# Shaping a minibinder against MecI

The surface this binder covers on MecI, the bacterial methicillin resistance regulatory protein, is mostly helical. It takes in a patch near the N-terminus and a long stretch toward the C-terminus, where leucines and phenylalanines mix with charged side chains. The binder is a 68-residue minibinder with three helices.

Target sequence: MEKELTKVELQLMNVLWDKEAAFVNDILEALPDPKPAYNTVSTFMRILVNKGFVDYKAMGKSHQYFPLVSREAYMDYFLSGVKNTFFRGSFQSMLSFFAKKENLSKKQMDELIALLNENKR

Starting binder: EREREREREREFEPLVVLAGLLSKALARANGGSPDEAFDLFFEVREADSVEEARRRVARIVRDLVEAQ

Here is the predicted structure of the unmutated complex.
């Protein structure tokens, strides 16, 4: 089981990050229509617990879920995995595409590249 | 169904990756918070199409250039 989040899982995490702690019904209320079934959300929350992104407190018959991983920590984790995949040249190719699309000067492009390389450190 | 998902992943995921890198750089350039960087990244990931994701990434690129 990979520690990567699917789109649905990240959507649920984002709801939980906003609420800080939530029951499944609270999460359901925050989701856009059409809403998934209660048991569907409950199952995803258990998956997130198993992946180590969420934990819970038992409060009677219900579980109050809360995040173990912050937005910043998730983003840093996501980008860490990416650096290993993309620094073989495809990163600069994508930037060149957007530089042409946005009519960036060479100076603007060089500044952008320098900023991104500084973030590697 | 699976083939459409694979095509979306091939074109969409690199844009999300680039959005993550660019949004962190933009937040640092503007003195913004990590949550602001995440919001930009998340907006690209929420895009309903690859073309919309590209437009959102292009906006981040423009904003970063203007912050210089």
């Amino acid at each position: 089981m990979e520690k990567e989040l699917t789109k649905v899982e990240l959507q649920l995490m984002n709801v939980l990050w906003d609420k800080e702690a939530a029951f499944v019904n609270d999460i359901l209320e925050a989701l856009p229509d059409p809403k998934p079934a209660y048991n569907t959300v409950s199952t995803f929350m258990r998956i997130l617990v198993n992946k180590g992104f969420v934990d819970y407190k038992a409060m009677g018959k219900s579980h109050q879920y809360f995040p173990l991983v912050s937005r910043e920590a998730y983003m840093d984790y996501f980008l860490s995995g990416v650096k290993n995949t993309f620094f073989r040249g495809s990163f600069q190719s994508m930037l060149s595409f957007f530089a042409k699309k946005e009519n960036l000067s060479k100076k603007q492009m060089d500044e952008l590249i320098a900023l991104l390389n500084e973030n590697k450190r | 169904e699976r083939e459409r998902e694979r095509e979306r992943e091939r074109e969409f995921e690199p844009l999300v990756v680039l959005a993550g890198l660019l949004s962190k750089a933009l937040a640092r350039a503007n003195g913004g918070s990590p949550d602001e960087a995440f919001d930009l990244f998340f907006e690209v990931r929420e895009a309903d199409s690859v073309e919309e994701a590209r437009r959102r990434v292009a906006r981040i690129v423009r904003d970063l250039v203007e912050a210089q």

All structures and binding outcomes here are computed, not measured. Each variant makes several replacements in the binder and is compared with the parent, the best design so far.

## What do p.Arg8Tyr, p.Leu21Met, p.Leu22Ile and p.Arg28Tyr do?

They bring a predicted loss. In the parent's first helix, Leu21 rests on target Leu79 and Phe91, Leu22 meets target Leu116, and Arg28 hydrogen-bonds to target Asn119; Arg8 has no lasting contact. Reshaping the leucines may spoil their fit, but the variant cannot be placed reliably, so the cause stays open.

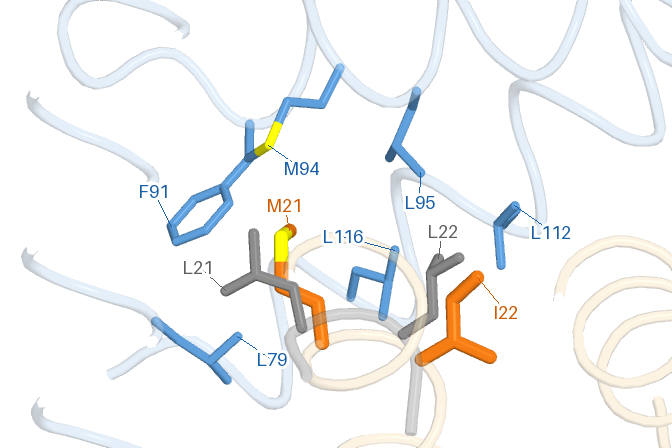
Binder p.Leu21Met and p.Leu22Ile near target Leu79, Phe91 and Leu116, with old side chains gray, new ones orange and target residues blue. Each close-up shows one of several predicted models, with close polar atoms joined by dashes; some don't hold up in repeat predictions, and the text doesn't count them.

## How do p.Lys24Arg, p.Asp35Glu, p.Arg45Met and p.Ala58Arg fare?

The result is a predicted loss, with no dependable pose. Methionine cannot make the hydrogen bonds from binder Arg45 to the target's Leu5 backbone and Tyr74, and arginine may crowd target Phe98 where Ala58 sits. The other replacements keep their charges, near target Asp76 and Arg71 respectively.

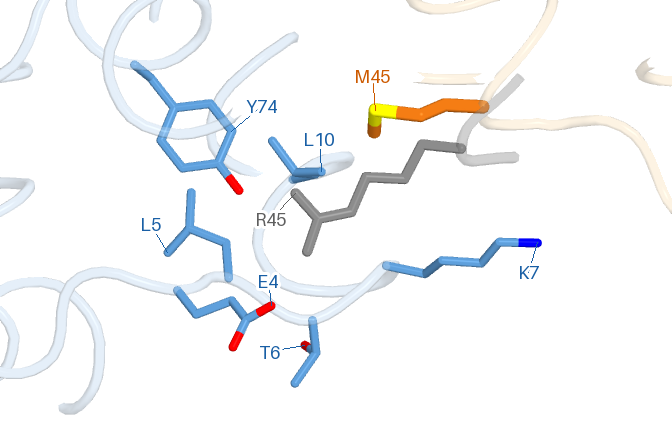
Binder p.Arg45Met beside target Leu5, Leu10 and Tyr74.

## What follows from p.Val17Lys and p.Pro34His?

A predicted loss follows, and the binding mode is uncertain. Binder Val17 lies against target Phe78, Val82 and Phe86, a greasy spot probably ill suited to lysine's charge. Replacing Pro34, which touches target Glu72 from helix 2, could also contribute.

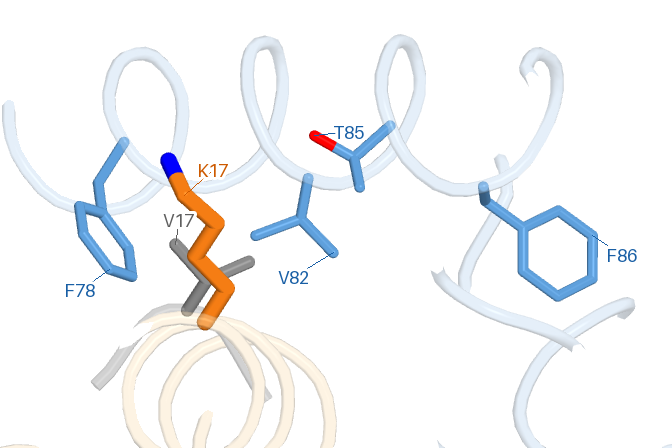
Binder p.Val17Lys among target Phe78, Val82 and Phe86.

## Do p.Ala25Ser and p.Arg54Ile matter?

They do, giving a predicted loss without a reliable pose. Binder Ala25 only grazes target Asn119, and Arg54 only grazes target Phe97 and Phe98. Such light contacts do not explain the result.

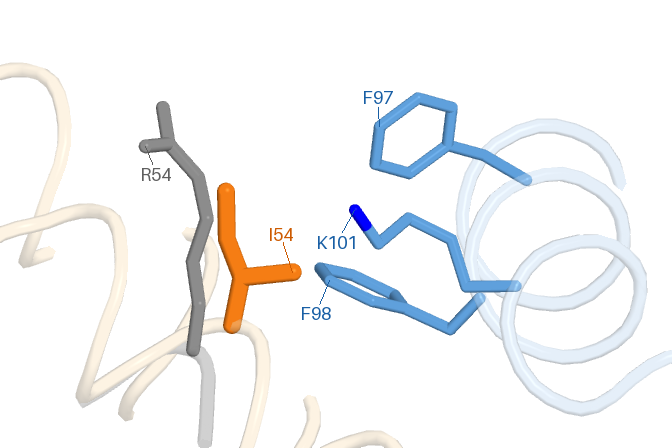
Binder p.Arg54Ile near target Phe97, Phe98 and Lys101.

## What about p.Gly20Leu, p.Leu22Asp, p.Asp35Phe and p.Gln68Asn?

This set is a predicted loss and cannot be positioned with confidence. Aspartate puts a charge where binder Leu22 meets target Leu116, while leucine adds bulk where Gly20 skims target Met75 and Leu79. Either might hurt, as might the changes beside target Arg71 (binder position 35) and Leu115 (binder position 68).

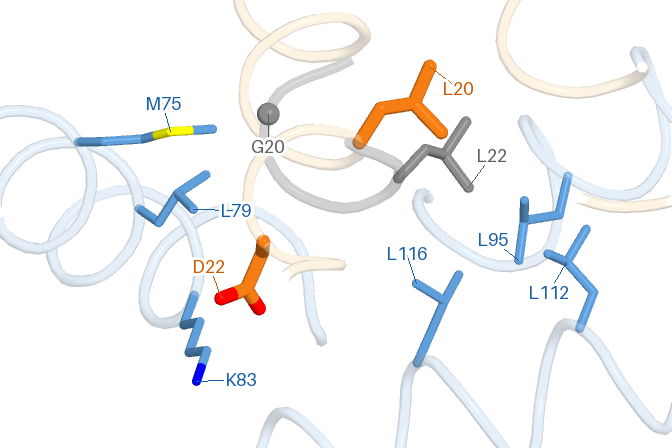
Binder p.Leu22Asp and p.Gly20Leu near target Met75, Leu79 and Leu116, with the variant laid onto the parent's pose.

## Where do p.Leu18Ile, p.Lys24His and p.Arg28Lys lead?

They lead to a predicted loss and an unsettled pose. Isoleucine branches differently from binder Leu18, which fits against target Met94 and Phe98. Histidine, mostly neutral, probably cannot keep binder Lys24's salt bridge to target Asp76, and lysine has less reach than Arg28 toward target Asn119.

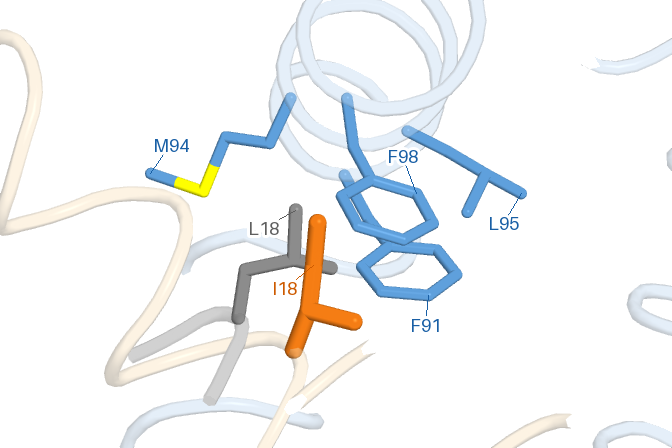
Binder p.Leu18Ile beside target Phe91, Met94 and Phe98.

## What do p.Glu13Ile and p.Val61Arg do?

They deliver a large predicted gain and make the new parent. On helix 3, binder Val61 rests on target Phe98. Arg61 instead hydrogen-bonds to target Gln108 and the backbone of Glu102 and Asn103, and lies against Leu104. A long side chain with a hydrogen-bonding tip seems well matched to this partly polar site.

The pose shifts too, taking binder Pro14 from target Phe86 and Met94 to Phe98. Binder position 13 has no steady contact before or after, so arginine is the likelier cause, though it is not tested alone.

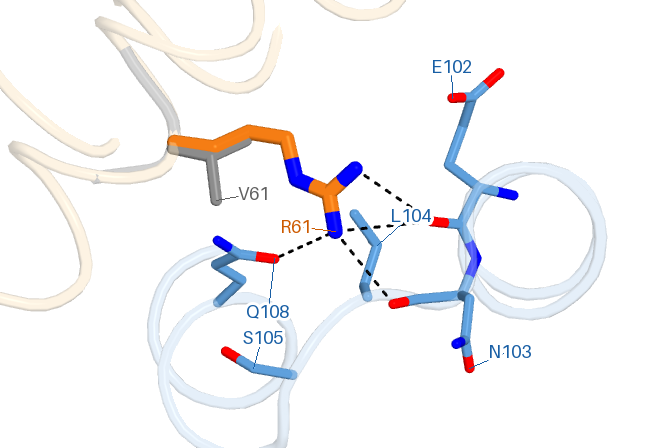
Binder p.Val61Arg with target Glu102, Asn103, Leu104 and Gln108, the old binder laid onto the new pose.

## How do p.Val17Ala and p.Leu26Tyr fare?

The pair gives a predicted loss. Binder Ala17 keeps target Val82 but gives up valine's contacts with Phe78 and Phe98, and binder Pro14 also leaves Phe98. Position 26 stays off the target. Thinner packing may matter in this parent, but an indirect effect of the tyrosine is also possible.

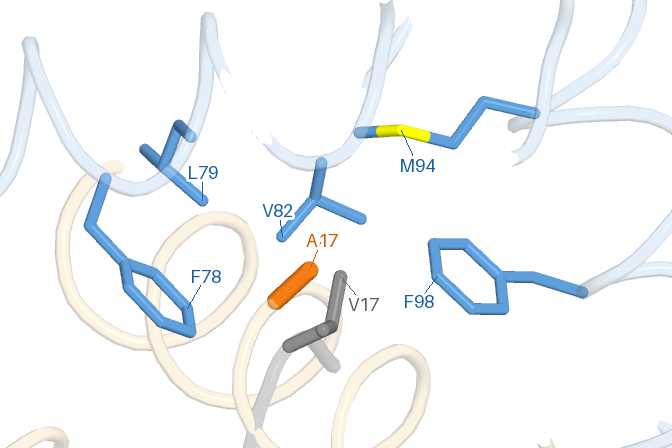
Binder p.Val17Ala near target Phe78, Val82 and Phe98.

## What comes of p.Lys24Asn, p.Phe41Ser and p.Phe42Gln?

A large predicted loss comes of them, with no trustworthy pose. On helix 2, binder Phe41 covers target Tyr74, Met75 and Phe78, while Phe42 covers target Leu10, Gln11 and Asn14. Smaller polar side chains probably leave that surface bare, and asparagine lacks the charge for binder Lys24's bridge to target Asp76.

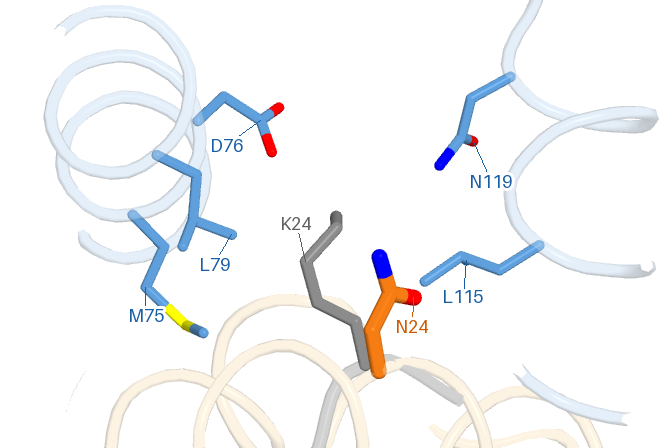
Binder p.Lys24Asn near target Met75, Asp76 and Leu79, with the variant laid onto the parent's pose.

## What about p.Val16Leu, p.Ala25Val, p.Phe41Asn and p.Phe42His?

Here the predicted loss is large and the placement unreliable. The same binder phenylalanines again turn polar, a plausible shared cause. Added bulk at binder Val16, against target Phe78, and Ala25, against target Glu111, may contribute.

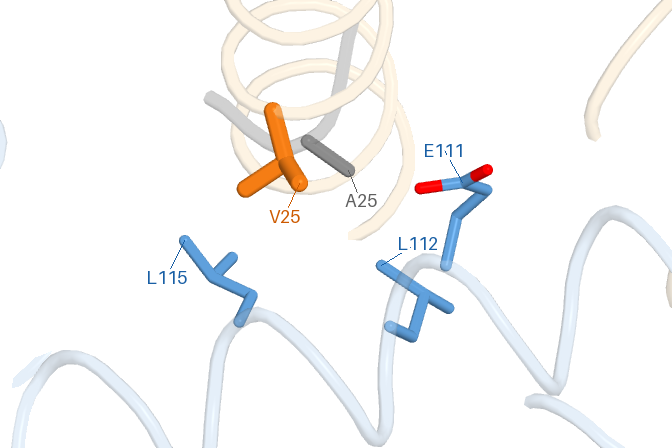
Binder p.Ala25Val near target Glu111, Leu112 and Leu115, with the variant laid onto the parent's pose.

## Do p.Pro34Tyr, p.Phe38Val and p.Leu64Asn change things?

Yes, they cause a large predicted loss, and no clear pose emerges. Binder Phe38 spans target Leu10, Trp17, Arg71 and Met75, which valine is probably too short to do. The variant also disturbs binder Pro34 at target Glu72 and Leu64 at target Gln108 and Glu111, so the blame cannot be apportioned.

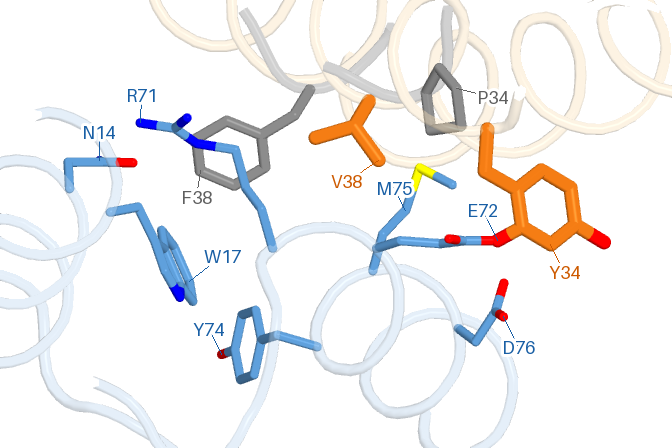
Binder p.Phe38Val and p.Pro34Tyr near target Trp17, Arg71, Glu72 and Met75.

## What do p.Pro14Met, p.Asp35Arg, p.Glu46Met and p.Val65Phe do?

They yield a predicted gain, and this variant becomes the parent. Where binder Pro14 touches target Phe98 and Lys101, flexible Met14 reaches into the aromatic cluster of target Phe86, Phe87, Phe97 and Phe98. Binder Arg35 forms a salt bridge with target Asp18, despite the like charge of target Arg71 nearby.

Binder Met46 settles on target Lys7 and Gln11, where glutamate barely reaches Lys7. Binder Phe65 keeps target Gln108 and trades Lys107 for Leu104. Any of these replacements could contribute.

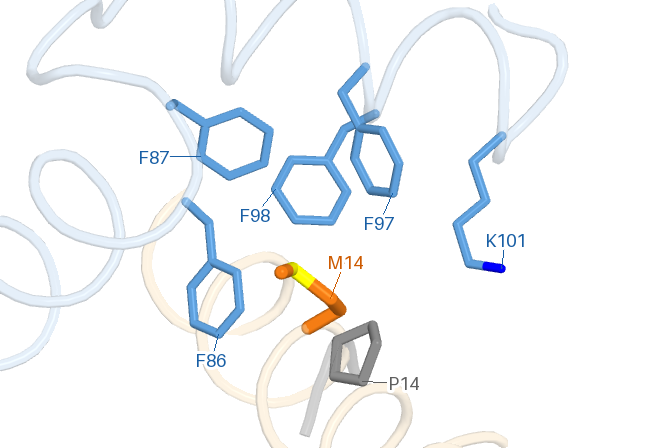
Binder p.Pro14Met among target Phe86, Phe87, Phe97 and Phe98.

## How do p.Phe41Thr and p.Arg61Phe fare?

The predicted loss is large, and the pose moves. Binder Thr41 only brushes target Met75, leaving Tyr74 and Phe78. Binder Phe61 finds target Leu104 and Leu112 but lacks the hydrogen bond and salt bridge that arginine makes with target Glu102 in this parent. The new packing apparently cannot offset what both positions give up.

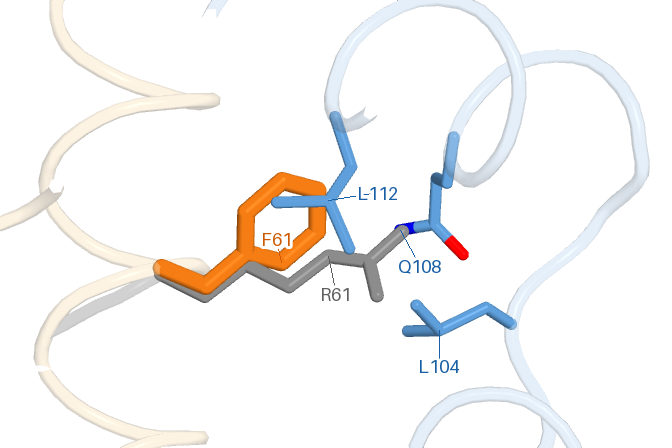
Binder p.Arg61Phe with target Leu104, Gln108 and Leu112, the old binder laid onto the new pose.

## Where do p.Ala25Ile, p.Arg28Ile, p.Phe42Arg and p.Met46Leu lead?

They end in a large predicted loss with no credible pose. Binder Ala25 sits against target Leu115 and Leu116, whose backbone accepts hydrogen bonds from binder Arg28. Isoleucine may crowd the first site and cannot supply those bonds at the second. Binder Arg42 also brings charge toward target Leu10, and position 46 changes shape beside target Lys7.

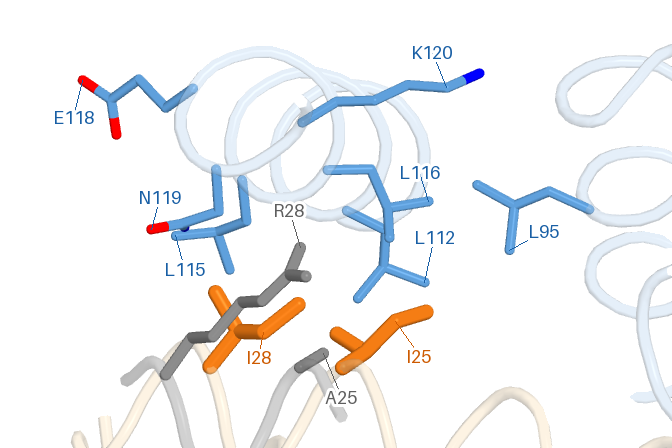
Binder p.Arg28Ile and p.Ala25Ile near target Leu112, Leu115 and Leu116.

## Do p.Phe12Met and p.Asp48Asn matter?

Predicted binding is essentially unchanged, and the parent stays. Binder Met12 drops phenylalanine's contact with target Lys7, while loop residue 48 grazes that lysine either way. Both positions seem peripheral.

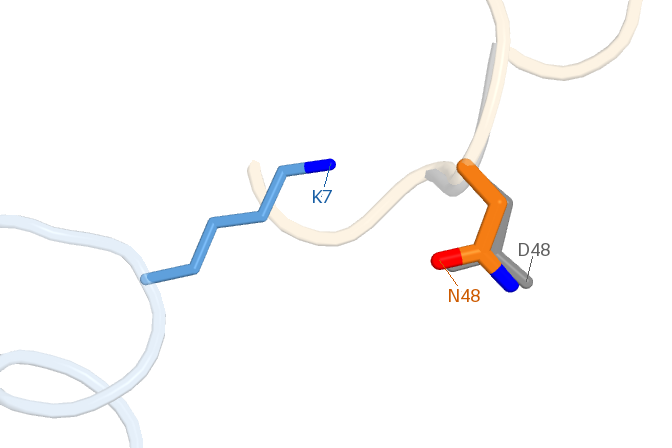
Binder p.Asp48Asn beside target Lys7.

## What follows from p.Leu22Gln, p.Arg61Lys and p.Leu64Met?

The outcome is a predicted loss. Binder Lys61 keeps the hydrogen bond to target Glu102's backbone but not the salt bridge or packing, suggesting that positive charge alone is not enough. Binder positions 22 and 64 lose their faint touches around target Leu112, and binder Arg28 lets go of target Leu115.

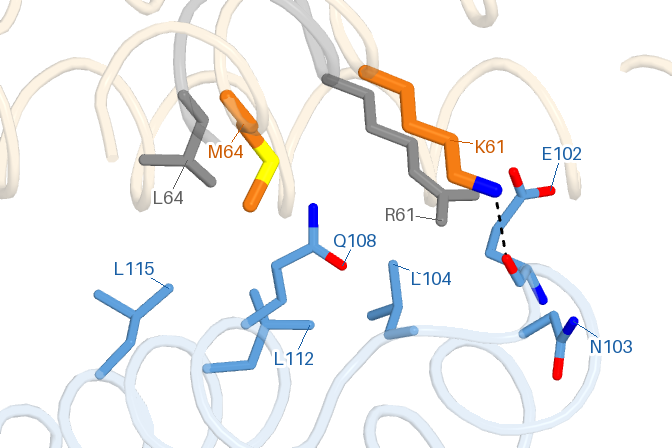
Binder p.Arg61Lys and p.Leu64Met near target Glu102, Leu112 and Leu115.

## What about p.Leu21Pro and p.Met46Asn?

These give a large predicted loss, and the binder cannot be placed reliably. Binder Leu21 nestles among target Met94, Phe98 and Leu116; proline would probably forfeit that packing and distort helix 1. Asparagine also offers less nonpolar surface than binder Met46 to target Lys7 and Gln11.

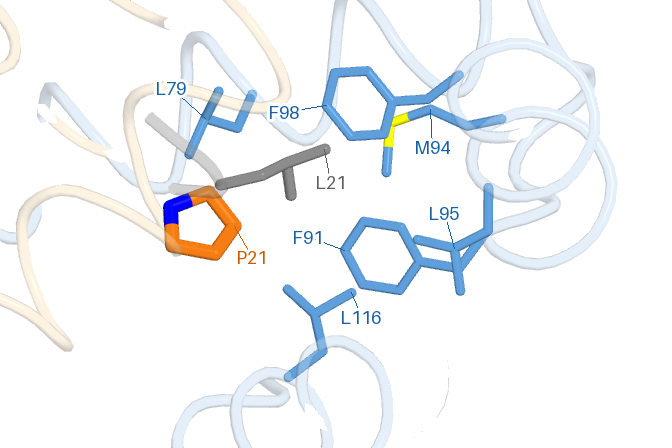
Binder p.Leu21Pro among target Met94, Phe98 and Leu116.

## How do p.Phe41Trp, p.Arg45Glu, p.Arg61His and p.Phe65Asn fare?

Together they produce a predicted loss and a shifted pose. Binder Trp41 keeps phenylalanine's contacts and adds target Leu10. Binder Glu45 removes a like-charge pairing with target Lys7 but loses the hydrogen bond to the target's Leu5 backbone.

Binder His61 and Asn65 hydrogen-bond to target Gln108, yet the salt bridge to target Glu102 and Phe65's packing are gone. The lost interactions seem to outweigh the new ones.

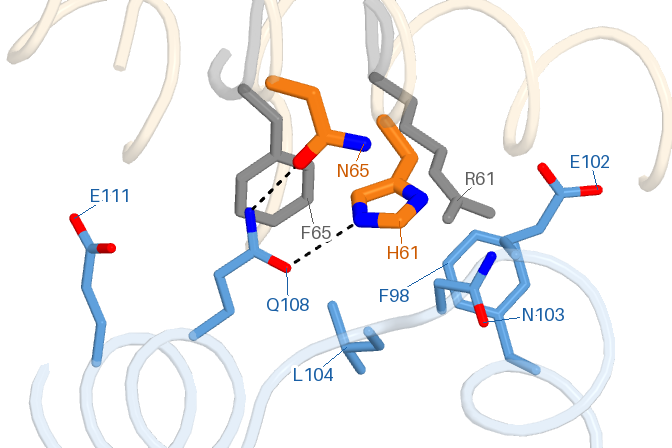
Binder p.Arg61His and p.Phe65Asn with target Glu102, Leu104 and Gln108.

## What do p.Val17Ala, p.Ser23Ala and p.Phe42Tyr do?

They bring a predicted gain and are carried forward. Binder Ala17 holds target Val82 and Phe98 but releases Leu79, which binder Leu21 picks up. Binder Ala23 still skims target Met75, and Tyr42 keeps the contacts with target Leu10 and Asn14.

The contacts offer little explanation, though alanine may steady helix 1 better than serine. Since p.Val17Ala also appears in a predicted loss, its effect may depend on its surroundings, or its companions may decide both outcomes.

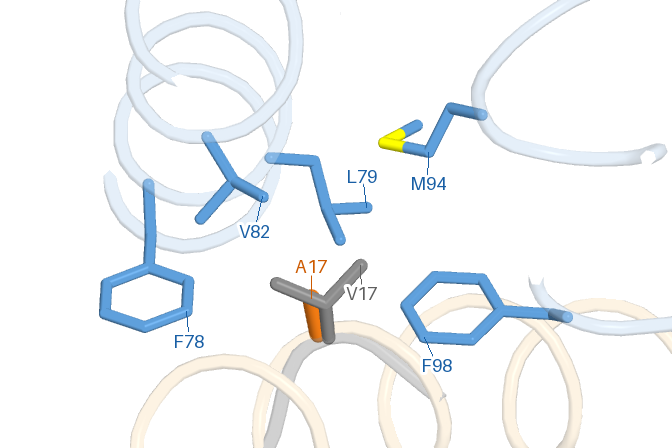
Binder p.Val17Ala near target Leu79, Val82 and Phe98.

## The best design and what MecI wants

That variant is the best overall, a large predicted gain over the start with a confidently modelled interface. It carries p.Glu13Ile, p.Pro14Met, p.Val17Ala, p.Ser23Ala, p.Asp35Arg, p.Phe42Tyr, p.Glu46Met, p.Val61Arg and p.Val65Phe.

Final binder: EREREREREREFIMLVALAGLLAKALARANGGSPREAFDLFYEVRMADSVEEARRRVARIRRDLFEAQ

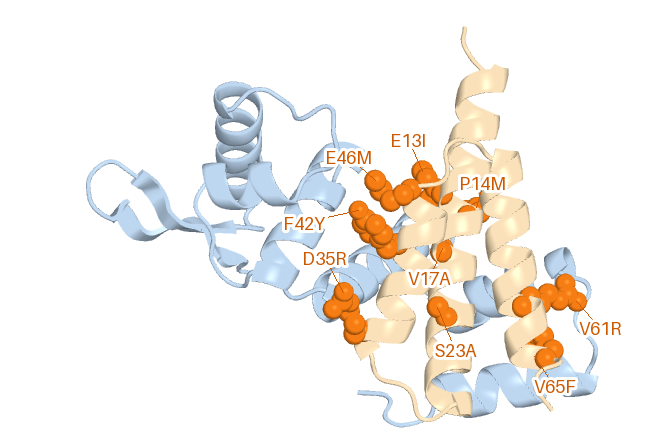
The final complex, with MecI pale blue, the binder pale orange and side chains that differ from the start as orange spheres.

No replacement is tested alone, so these preferences are inferred. On binder helix 1, the predictions favor nonpolar side chains: Met14 at target Phe86, Phe87 and Phe98, Leu18 at Phe98, Leu21 among target Leu79, Phe91 and Met94, and small residues at 17 and 25. Beside them, binder Lys24 pairs with target Asp76, and Arg28 bonds to the backbone of target Leu115 and Leu116.

On helix 2, they favor aromatic rings at binder positions 38, 41 and 42, covering target Leu10, Trp17, Tyr74, Met75 and Phe78. Binder Arg35 reaches target Asp18, Arg45 bonds to the target's Leu5 backbone, and Met46 rests on target Lys7. On helix 3, they favor arginine at 61 for target Glu102, with Phe65 against target Leu104.

The predictions argue against small or polar substitutes for the helix 2 rings, lysine at binder position 17, proline at 21, larger residues at 25, and giving up Arg61, even for lysine.